# Mutations at the interface between an antibody Fv and an archaeal SUI1 homolog

## The starting interface

The starting design is an antibody Fv that sits against a helix and the adjoining loop of the protein translation factor SUI1 homolog from Archaea.

Target sequence: MSNDDDLEDLLEELDEQRDLESSQQLLSIRTERRRYDKPVTIVEGFDLETSELESIASDLKSSIGTGGTVEDGRIELQGDHRDRVPDLLRDQGFDIQA

Starting design: VH: EVQLVESGGGLVQPKGSLKLSCAASGFTFSNFAMNWVRQAPGKGLEWVARILTKSQNYVTYYADSVKDRFTISRDDSQSMLYLQMNNLKTEDTAMYYCVRGSLFYWGQGTSVTVSS VL: DIQMTQSPASLSASVGETVTITCRASGNINNWLAWFQQKQGKSPQLLVYNANLLMDGVPSRFSGSGSGTQYSLKINSLQPEDFGSYYCQHSWSAPYTFGGGTKLEIK

In silico complex, binder last:
């Protein structure tokens, strides 16, 4: 195995890694219990301005049929929506942390 | 409701070019990643290309089988998705579907035949 | 990339029978698995998402199950409208690849 082949493989892997890292925000989804033990779905990990987050949140709320807010760089949705929110976010091009 | 309408398919010779279009309505197009998926006659589904949103720098992804020959693009002001196909091969013969991000919403497809 | 291995490639069955289609992922996809039905001449239609959740309007004779790398679609009491092709697809990490498909034909 030549050193040239190993270097070419490494450079290709690094280029693929850079492309993936520049393309998608890795989001996390969790729930919290709030007043009256009601669940809230929280989406974190955005690197976006508030106006962009509000647009994303509006689409999520409309798709699910629930209320919610943008708070401190994260999206909060009334209810436990861990079964639908991941696919809705992927619909918009985001990836979800496992 | 969500509608995706493909157009621009047809008969083309090998090494030729063709540009497919997809008109989107019923959702805020600029907020959604978009895909092309194809299906050769009598065969299974094959993902072809994906383009992200402006907030994600319009990053694109391609299947190895089409890389460097196909270009996915979008015009958010017109809610249009495009697929520029160059150096076409007979293996590119398929129904081409416009598909929204998570693949829940599909258009009806536009047929591309690459034949001498 | 994660590859999906779907089996069987084709299946003949009679109305009223129960059939099972399987998909195996080359890596853990954590239940981020969808099943599509495609009738001849039509675009695919989503049946099941997140491995076991049915889309609205899908009859309860369809059920999805599985975890990790192994997933199944079961169709109880086949009806004439169930014949067609079925595909699994993961949504764990891009590219979101499809299984090779299963053609379900009337016996």
């Amino acid at each position: 195995m030549s050193n040239d082949d190993d270097l070419e493989d490494l450079l290709e892997e690094l280029d693929e890694q850079r492309d993936l890292e520049s393309s998608q925000q890795l989001l996390s989804i969790r729930t919290e219990r709030r007043r009256y033990d009601k669940p809230v779905t929280i989406v974190e990990g955005f690197d976006l301005e508030t106006s962009e987050l509000e647009s994303i949140a509006s689409d999520l709320k409309s798709s699910i049929g629930t209320g919610g807010t943008v708070e401190d760089g994260r999206i909060e949705l009334q209810g436990d929506h861990r079964d639908r929110v991941p696919d809705l976010l992927r619909d918009q091009g985001f990836d979800i942390q496992a | 409701e969500v509608q995706l309408v493909e157009s621009g398919g047809g008969l083309v010779q090998p090494k030729g070019s063709l540009k497919l279009s997809c008109a989107a309505s019923g959702f805020t197009f600029s907020n959604f990643a978009m895909n092309w998926v194809r299906q050769a006659p009598g065969k299974g589904l094959e993902w072809v290309a994906r383009i992200l949103t402006k907030s994600q720098n319009y990053v694109t992804y391609y299947a190895d089988s089409v890389k460097d020959r196909f270009t996915i693009s979008r015009d958010d002001s017109q809610s249009m998705l495009y697929l520029q196909m160059n150096n076409l091969k007979t293996e590119d013969t398929a129904m081409y579907y416009c598909v929204r991000g998570s693949l829940f919403y599909w258009g009806q497809g536009t047929s591309v035949t690459v034949s001498s | 990339d994660i590859q999906m291995t779907q089996s069987p490639a084709s299946l003949s069955a009679s109305v009223g029978e129960t059939v099972t289609i399987t998909c195996r992922a080359s890596g853990n996809i954590n239940n981020w698995l969808a099943w599509f039905q495609q009738k001849q001449g039509k675009s695919p239609q989503l049946l099941v998402y997140n491995a076991n959740l049915l889309m609205d309007g899908v009859p309860s004779r369809f059920s999805g199950s599985g975890s990790g790398t192994q997933y199944s679609l079961k169709i109880n009491s086949l009806q004439p409208e169930d014949f067609g092709s079925y595909y699994c697809q993961h949504s764990w990490s891009a590219p979101y690849t499809f299984g090779g498909g299963t053609k379900l034909e009337i016996k």

Numbering is sequential along each chain and follows no antibody convention. All structures and binding outcomes here are computational estimates, and none has been measured.

The interface centres on target R90 and D91. Target D91 forms a salt bridge with heavy-chain R100 and hydrogen bonds with heavy-chain S102 and the backbone of heavy-chain A33, while heavy-chain F32 rests against it. Target R90 meets heavy-chain R50 and light-chain W32, S91 and W92. Further out, heavy-chain N31 reaches target S55 and D59, and heavy-chain Q56 lies along target G93 and F94.

Each round mutates the baseline, meaning the best design so far, and is compared with it.

## The heavy-chain loops around target D91

Round 1 combines heavy-chain N31Y, S55M and F104L, and the variant ranks lower. In the baseline, heavy-chain N31 hydrogen-bonds to target S55 and D59, heavy-chain S55 touches target E52, and heavy-chain F104 lies against target D87. The variant cannot be placed reliably, so its contacts are unknown. Exchanging small polar side chains for bulky ones may cost hydrogen bonds, but no single mutation can be blamed.

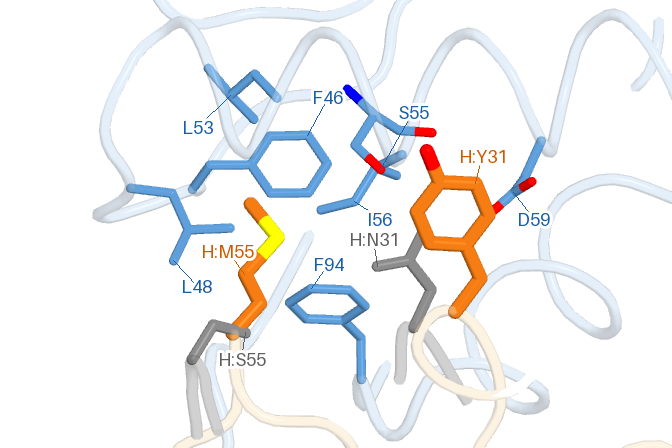
Heavy-chain N31Y and S55M are overlaid on the baseline pose near target L48, S55 and D59, with old side chains gray, new ones orange and target residues blue. Throughout, dashed lines are the polar contacts of just the one model drawn; the text counts only contacts that most of the models share.

In round 2, heavy-chain F32Q and S102W with light-chain N50K give a predicted loss. Heavy-chain F32 originally covers target D91 and Q92, heavy-chain S102 bonds to D91 through both backbone and side chain, and light-chain N50 bonds to the backbone of target D83. No dependable pose emerges. Tryptophan may be too large for the serine's place, though either other mutation could contribute.

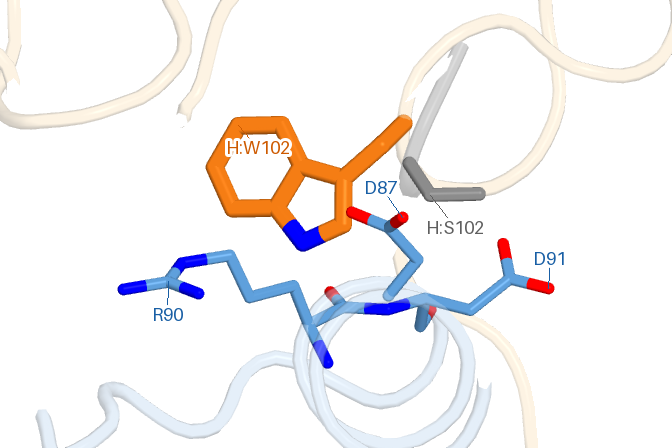
Heavy-chain S102W is overlaid on the baseline pose beside target D87, R90 and D91.

Round 3 introduces heavy-chain N31S, Q56R and S102Q, and predicted affinity falls. Each replaced residue makes hydrogen bonds in the baseline, Q56 doing so with the backbone of target G93. The new side chains remain polar but differ in length, which could misalign those bonds. The modelled complex is too uncertain to confirm this.

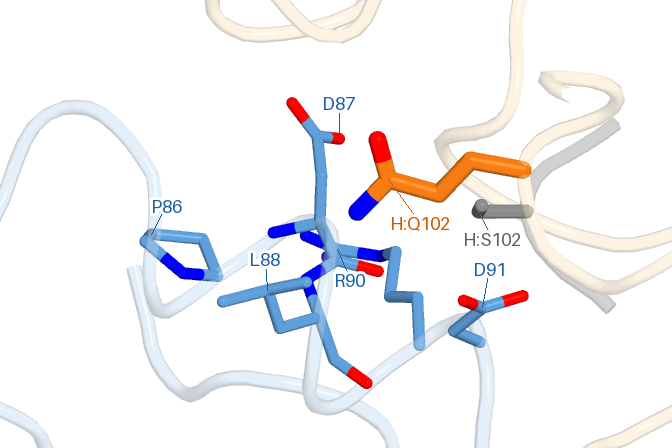
Heavy-chain S102Q is overlaid on the baseline pose near target D87, R90 and D91.

Round 4 tests heavy-chain S102N alone, and it is expected to hurt. The serine hydroxyl that bonds to target D91 gives way to a larger amide, and the Fv no longer has a well-defined position. Even a modest polar change is thus unfavorable in the starting design, perhaps because the local fit is tight.

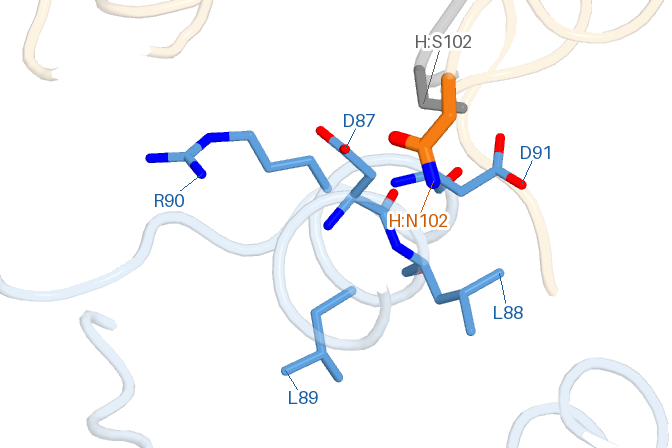
Heavy-chain S102N is superimposed on the baseline pose with target D87, R90 and D91.

Heavy-chain F32Y and S102M join light-chain Y96E in round 5, which ranks lower. Methionine cannot reproduce the hydroxyl bond to target D91. Light-chain Y96 only grazes target R90 and D95, and a glutamate there might attract the former but repel the latter. Without a trustworthy pose, both points remain inferences.

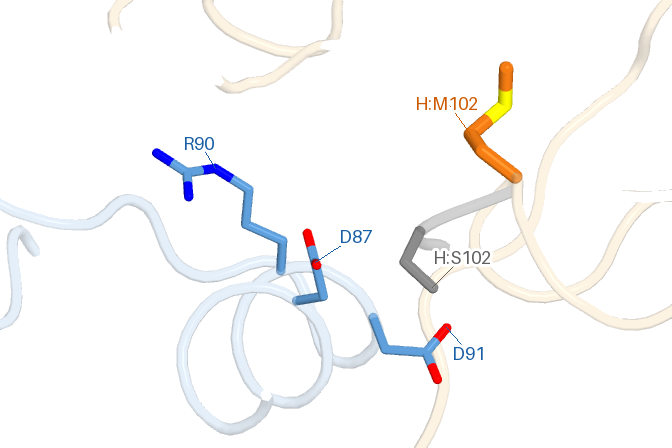
Heavy-chain S102M is overlaid on the baseline pose near target D87, R90 and D91.

Round 6 isolates heavy-chain F32Y, and the result is a predicted loss. Tyrosine retains the ring that lies against target D91 and Q92 and adds only a hydroxyl, yet the variant's placement is unresolved. The contacts do not explain this result.

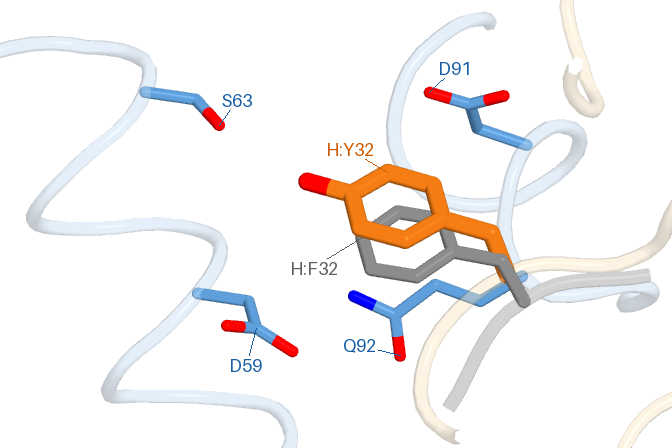
Heavy-chain F32Y is overlaid on the baseline pose near target D59, S63, D91 and Q92.

## Where the two chains meet target R90

Round 7 makes heavy-chain G101S with light-chain S91Y and Y96D, and predicted affinity falls. In the baseline, heavy-chain G101 brushes target R90 and D91, and the backbone of light-chain S91 bonds to R90. New contacts cannot be assigned. Added bulk may crowd the arginine, and the new aspartate may sit unfavorably near target D95.

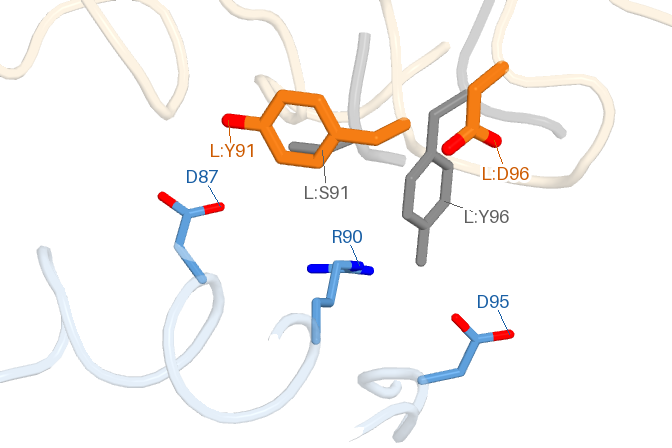
Light-chain S91Y and Y96D are overlaid on the baseline pose near target D87, R90 and D95.

Together, heavy-chain A33V and G101R and light-chain Y96F are expected to hurt in round 8. Heavy-chain A33 pairs backbone to backbone with target D91, an arrangement that requires close approach. Enlarging both it and the glycine could hold the target helix away, although no reliable structure shows this.

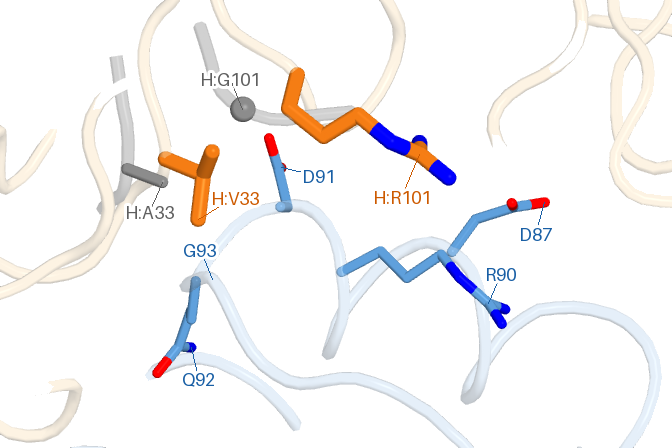
Heavy-chain A33V and G101R are superimposed on the baseline pose near target R90, D91 and Q92.

Round 9 carries heavy-chain G101D and S102I plus light-chain Y49F, and it ranks lower. Light-chain Y49, a framework residue, originally rests on target R84. The new arrangement is uncertain, but the heavy-chain mutations remove a hydrogen-bonding hydroxyl and add negative charge beside target D91, plausibly a poor match for an acidic patch.

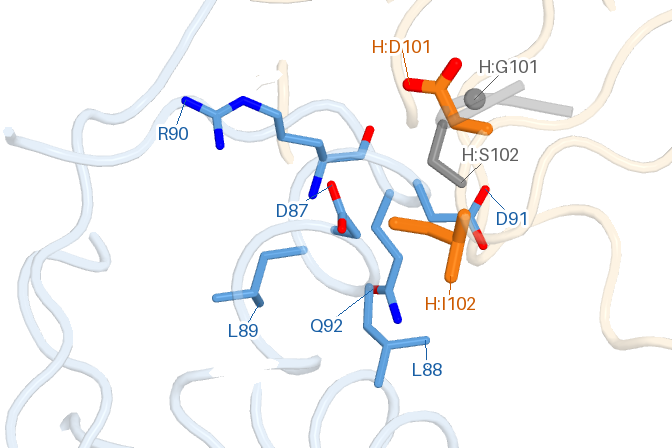
Heavy-chain S102I and G101D are overlaid on the baseline pose near target D87, R90 and D91.

Round 10 tests light-chain W32Y alone, and predicted affinity rises. The tryptophan lies against target P86, R90 and I96, whereas the tyrosine keeps P86 and R90 and gives up I96. The smaller aromatic ring may fit better beside the arginine, but the contacts alone do not account for the gain. This variant becomes the baseline.

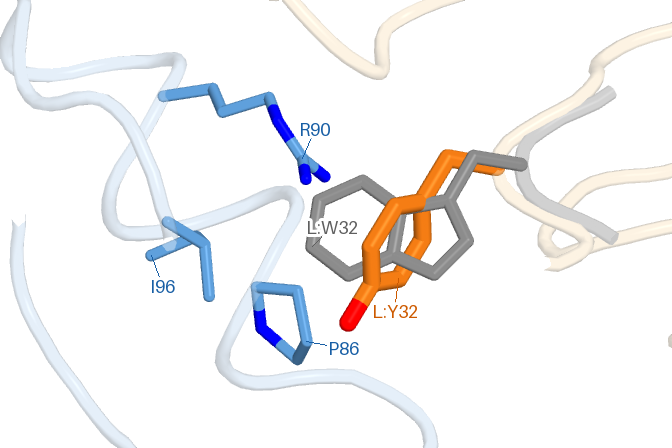
Light-chain W32Y is shown with target P86, R90 and I96.

## The target helix and its neighbouring loop

Round 11 combines heavy-chain F32N, R50Q and Q56H, for a large predicted loss. In the current baseline, heavy-chain F32 touches target D59, D91 and Q92, while heavy-chain R50 and Q56 bond to the backbones of target R90 and G93, respectively. The variant has no credible pose. Losing the aromatic surface while altering both backbone partners may loosen the grip on the end of the helix.

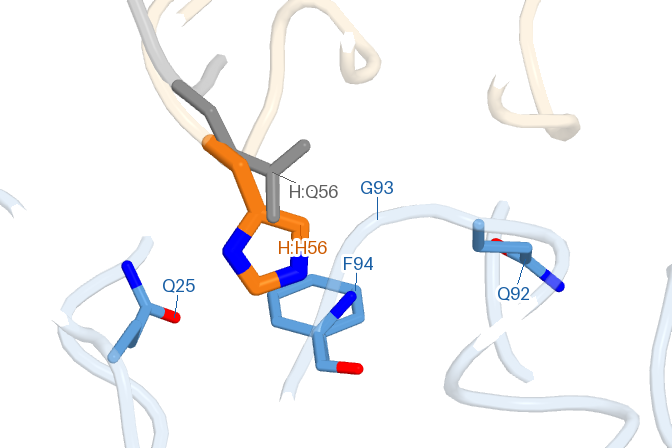
Heavy-chain Q56H is overlaid on the baseline pose near target Q92, G93 and F94.

In round 12, heavy-chain S102N with light-chain M55K and A94S ranks higher. The asparagine keeps the packing against target R90 and D91 and the bond from its own backbone to D91. It trades the serine's side-chain bond to D91 for one to the backbone of target D87, and light-chain N50 also gains a bond to D87. Light-chain position 55 has no persistent target contact before or after, and light-chain position 94 loses a faint contact with target D95.

All three mutations enter the baseline. Because S102N alone ranks lower in round 4, its effect may depend on light-chain Y32 or the accompanying mutations, or those mutations may supply the gain themselves.

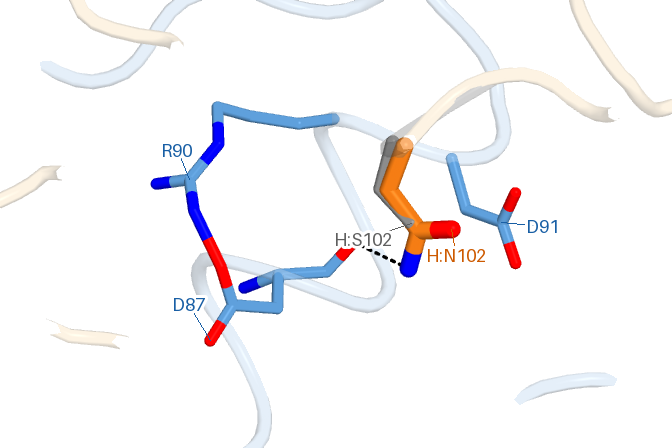
Heavy-chain S102N is shown with target D87, R90 and D91.

Round 13 introduces heavy-chain F32N, S55L and N102K, and predicted affinity falls sharply. Heavy-chain S55 only skims target Q25, L48 and E52, whereas the other two positions sit against target D91. Loss of the ring and of the amide bonded to target D87 therefore seems the likelier cause, though the variant cannot be positioned with confidence.

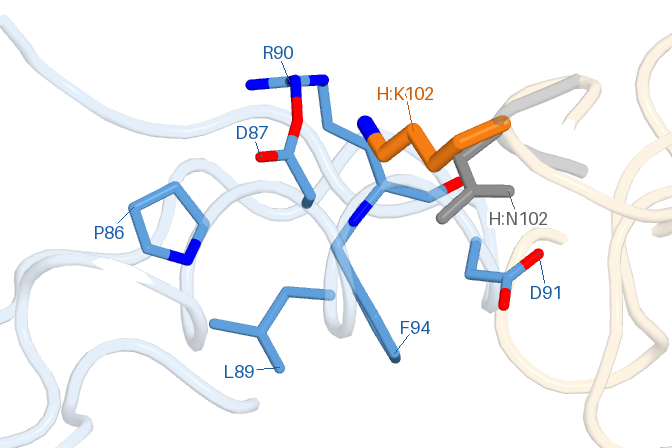
Heavy-chain N102K is overlaid on the baseline pose near target D87, R90 and D91.

## Side chains flanking the helix

Heavy-chain F32M and F104I with light-chain W92Y rank far lower in round 14. The baseline rings cover target D91 and Q92, target D87, and target A98, respectively. The new contacts are undetermined, but the aliphatic heavy-chain replacements may pack less well against the helix than flat rings do.

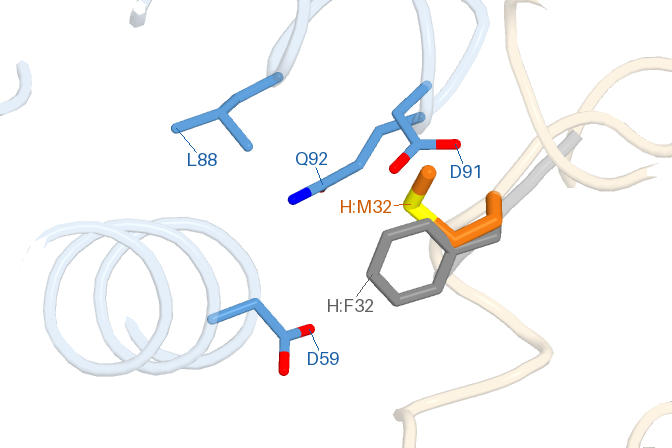
Heavy-chain F32M is superimposed on the baseline pose near target D59, D91 and Q92.

Round 15 combines heavy-chain F32Y and F104Y with light-chain W92I, for a predicted gain. Heavy-chain Y32 retains target D91 and Q92 and also reaches target D59. Heavy-chain Y104 stays against target D87 and adds a hydrogen bond to it, a natural pairing of hydroxyl and carboxylate. Meanwhile, light-chain N50 loses its bond to D87, and light-chain I92 gives up target A98 and only brushes target I96.

All three mutations are carried forward. Since F32Y alone is a predicted loss in round 6, the bond from Y104 is a plausible contributor, but no variant isolates it.

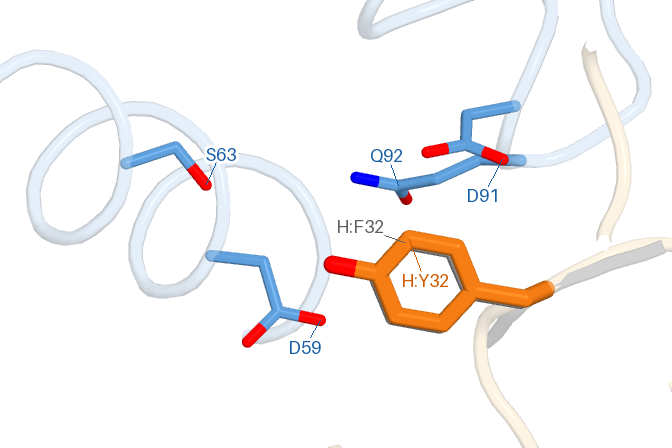
Heavy-chain F32Y is shown with target D59, S63, D91 and Q92.

Round 16 makes heavy-chain Y104F with light-chain L53F and S94V, a combination expected to hurt substantially. The reversion removes the hydroxyl bonded to target D87. In this baseline, light-chain L53 lightly touches target D83, and the backbone of light-chain S94 bonds to target D95. No reliable pose results, and because earlier baselines accommodate heavy-chain F104, the bulkier light-chain residues may share responsibility.

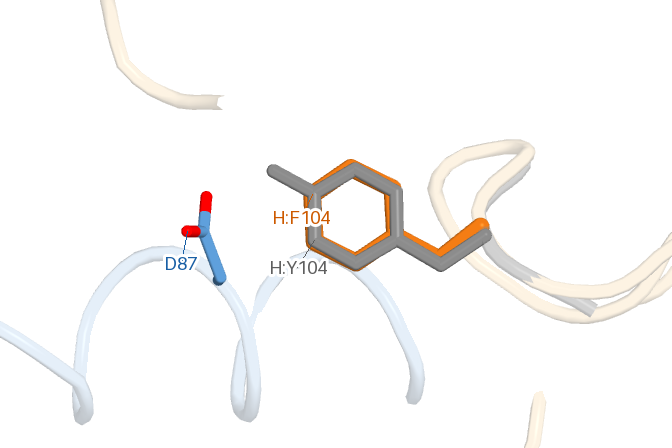
Heavy-chain Y104F is overlaid on the baseline pose beside target D87.

## The interface as a whole

The best design comes from round 15. It ranks far higher than the start, and its interface is predicted with confidence. It carries heavy-chain F32Y, S102N and F104Y and light-chain W32Y, M55K, W92I and A94S.

Final design: VH: EVQLVESGGGLVQPKGSLKLSCAASGFTFSNYAMNWVRQAPGKGLEWVARILTKSQNYVTYYADSVKDRFTISRDDSQSMLYLQMNNLKTEDTAMYYCVRGNLYYWGQGTSVTVSS VL: DIQMTQSPASLSASVGETVTITCRASGNINNYLAWFQQKQGKSPQLLVYNANLLKDGVPSRFSGSGSGTQYSLKINSLQPEDFGSYYCQHSISSPYTFGGGTKLEIK

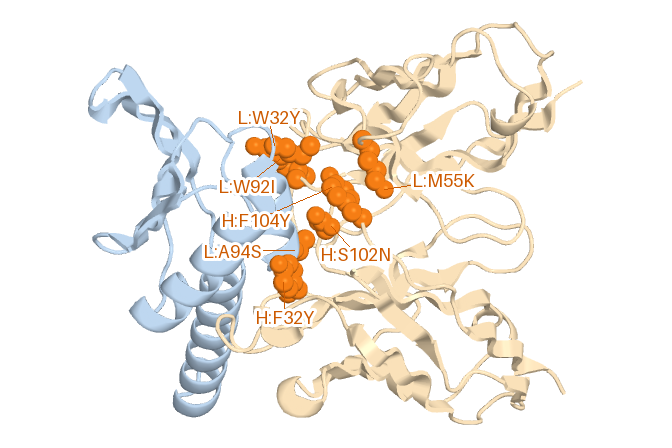
The whole final complex is shown with the target pale blue, the binder pale orange and side chains that differ from the start as orange spheres.

The predictions favor a binder that surrounds target D87, R90 and D91 with aromatic rings and hydrogen-bond partners. On the heavy chain, that means a positive R100 opposite D91, a compact polar residue at 102, and rings at 32 and 104, both tyrosine in the best combination. On the light chain, tyrosine is preferred to tryptophan at 32, where it joins S91 and Y96 around target R90. The polar heavy-chain residues N31, R50 and Q56 supply the surrounding hydrogen bonds.

The predictions disfavor combinations that enlarge heavy-chain A33 or G101, put a long or hydrophobic side chain at heavy-chain 102, remove the ring at heavy-chain 32 or 104, or make light-chain 96 acidic. These cautions come from grouped mutations, and context matters: heavy-chain S102N and F32Y each rank lower alone in the starting design, yet both belong to the highest-ranked one.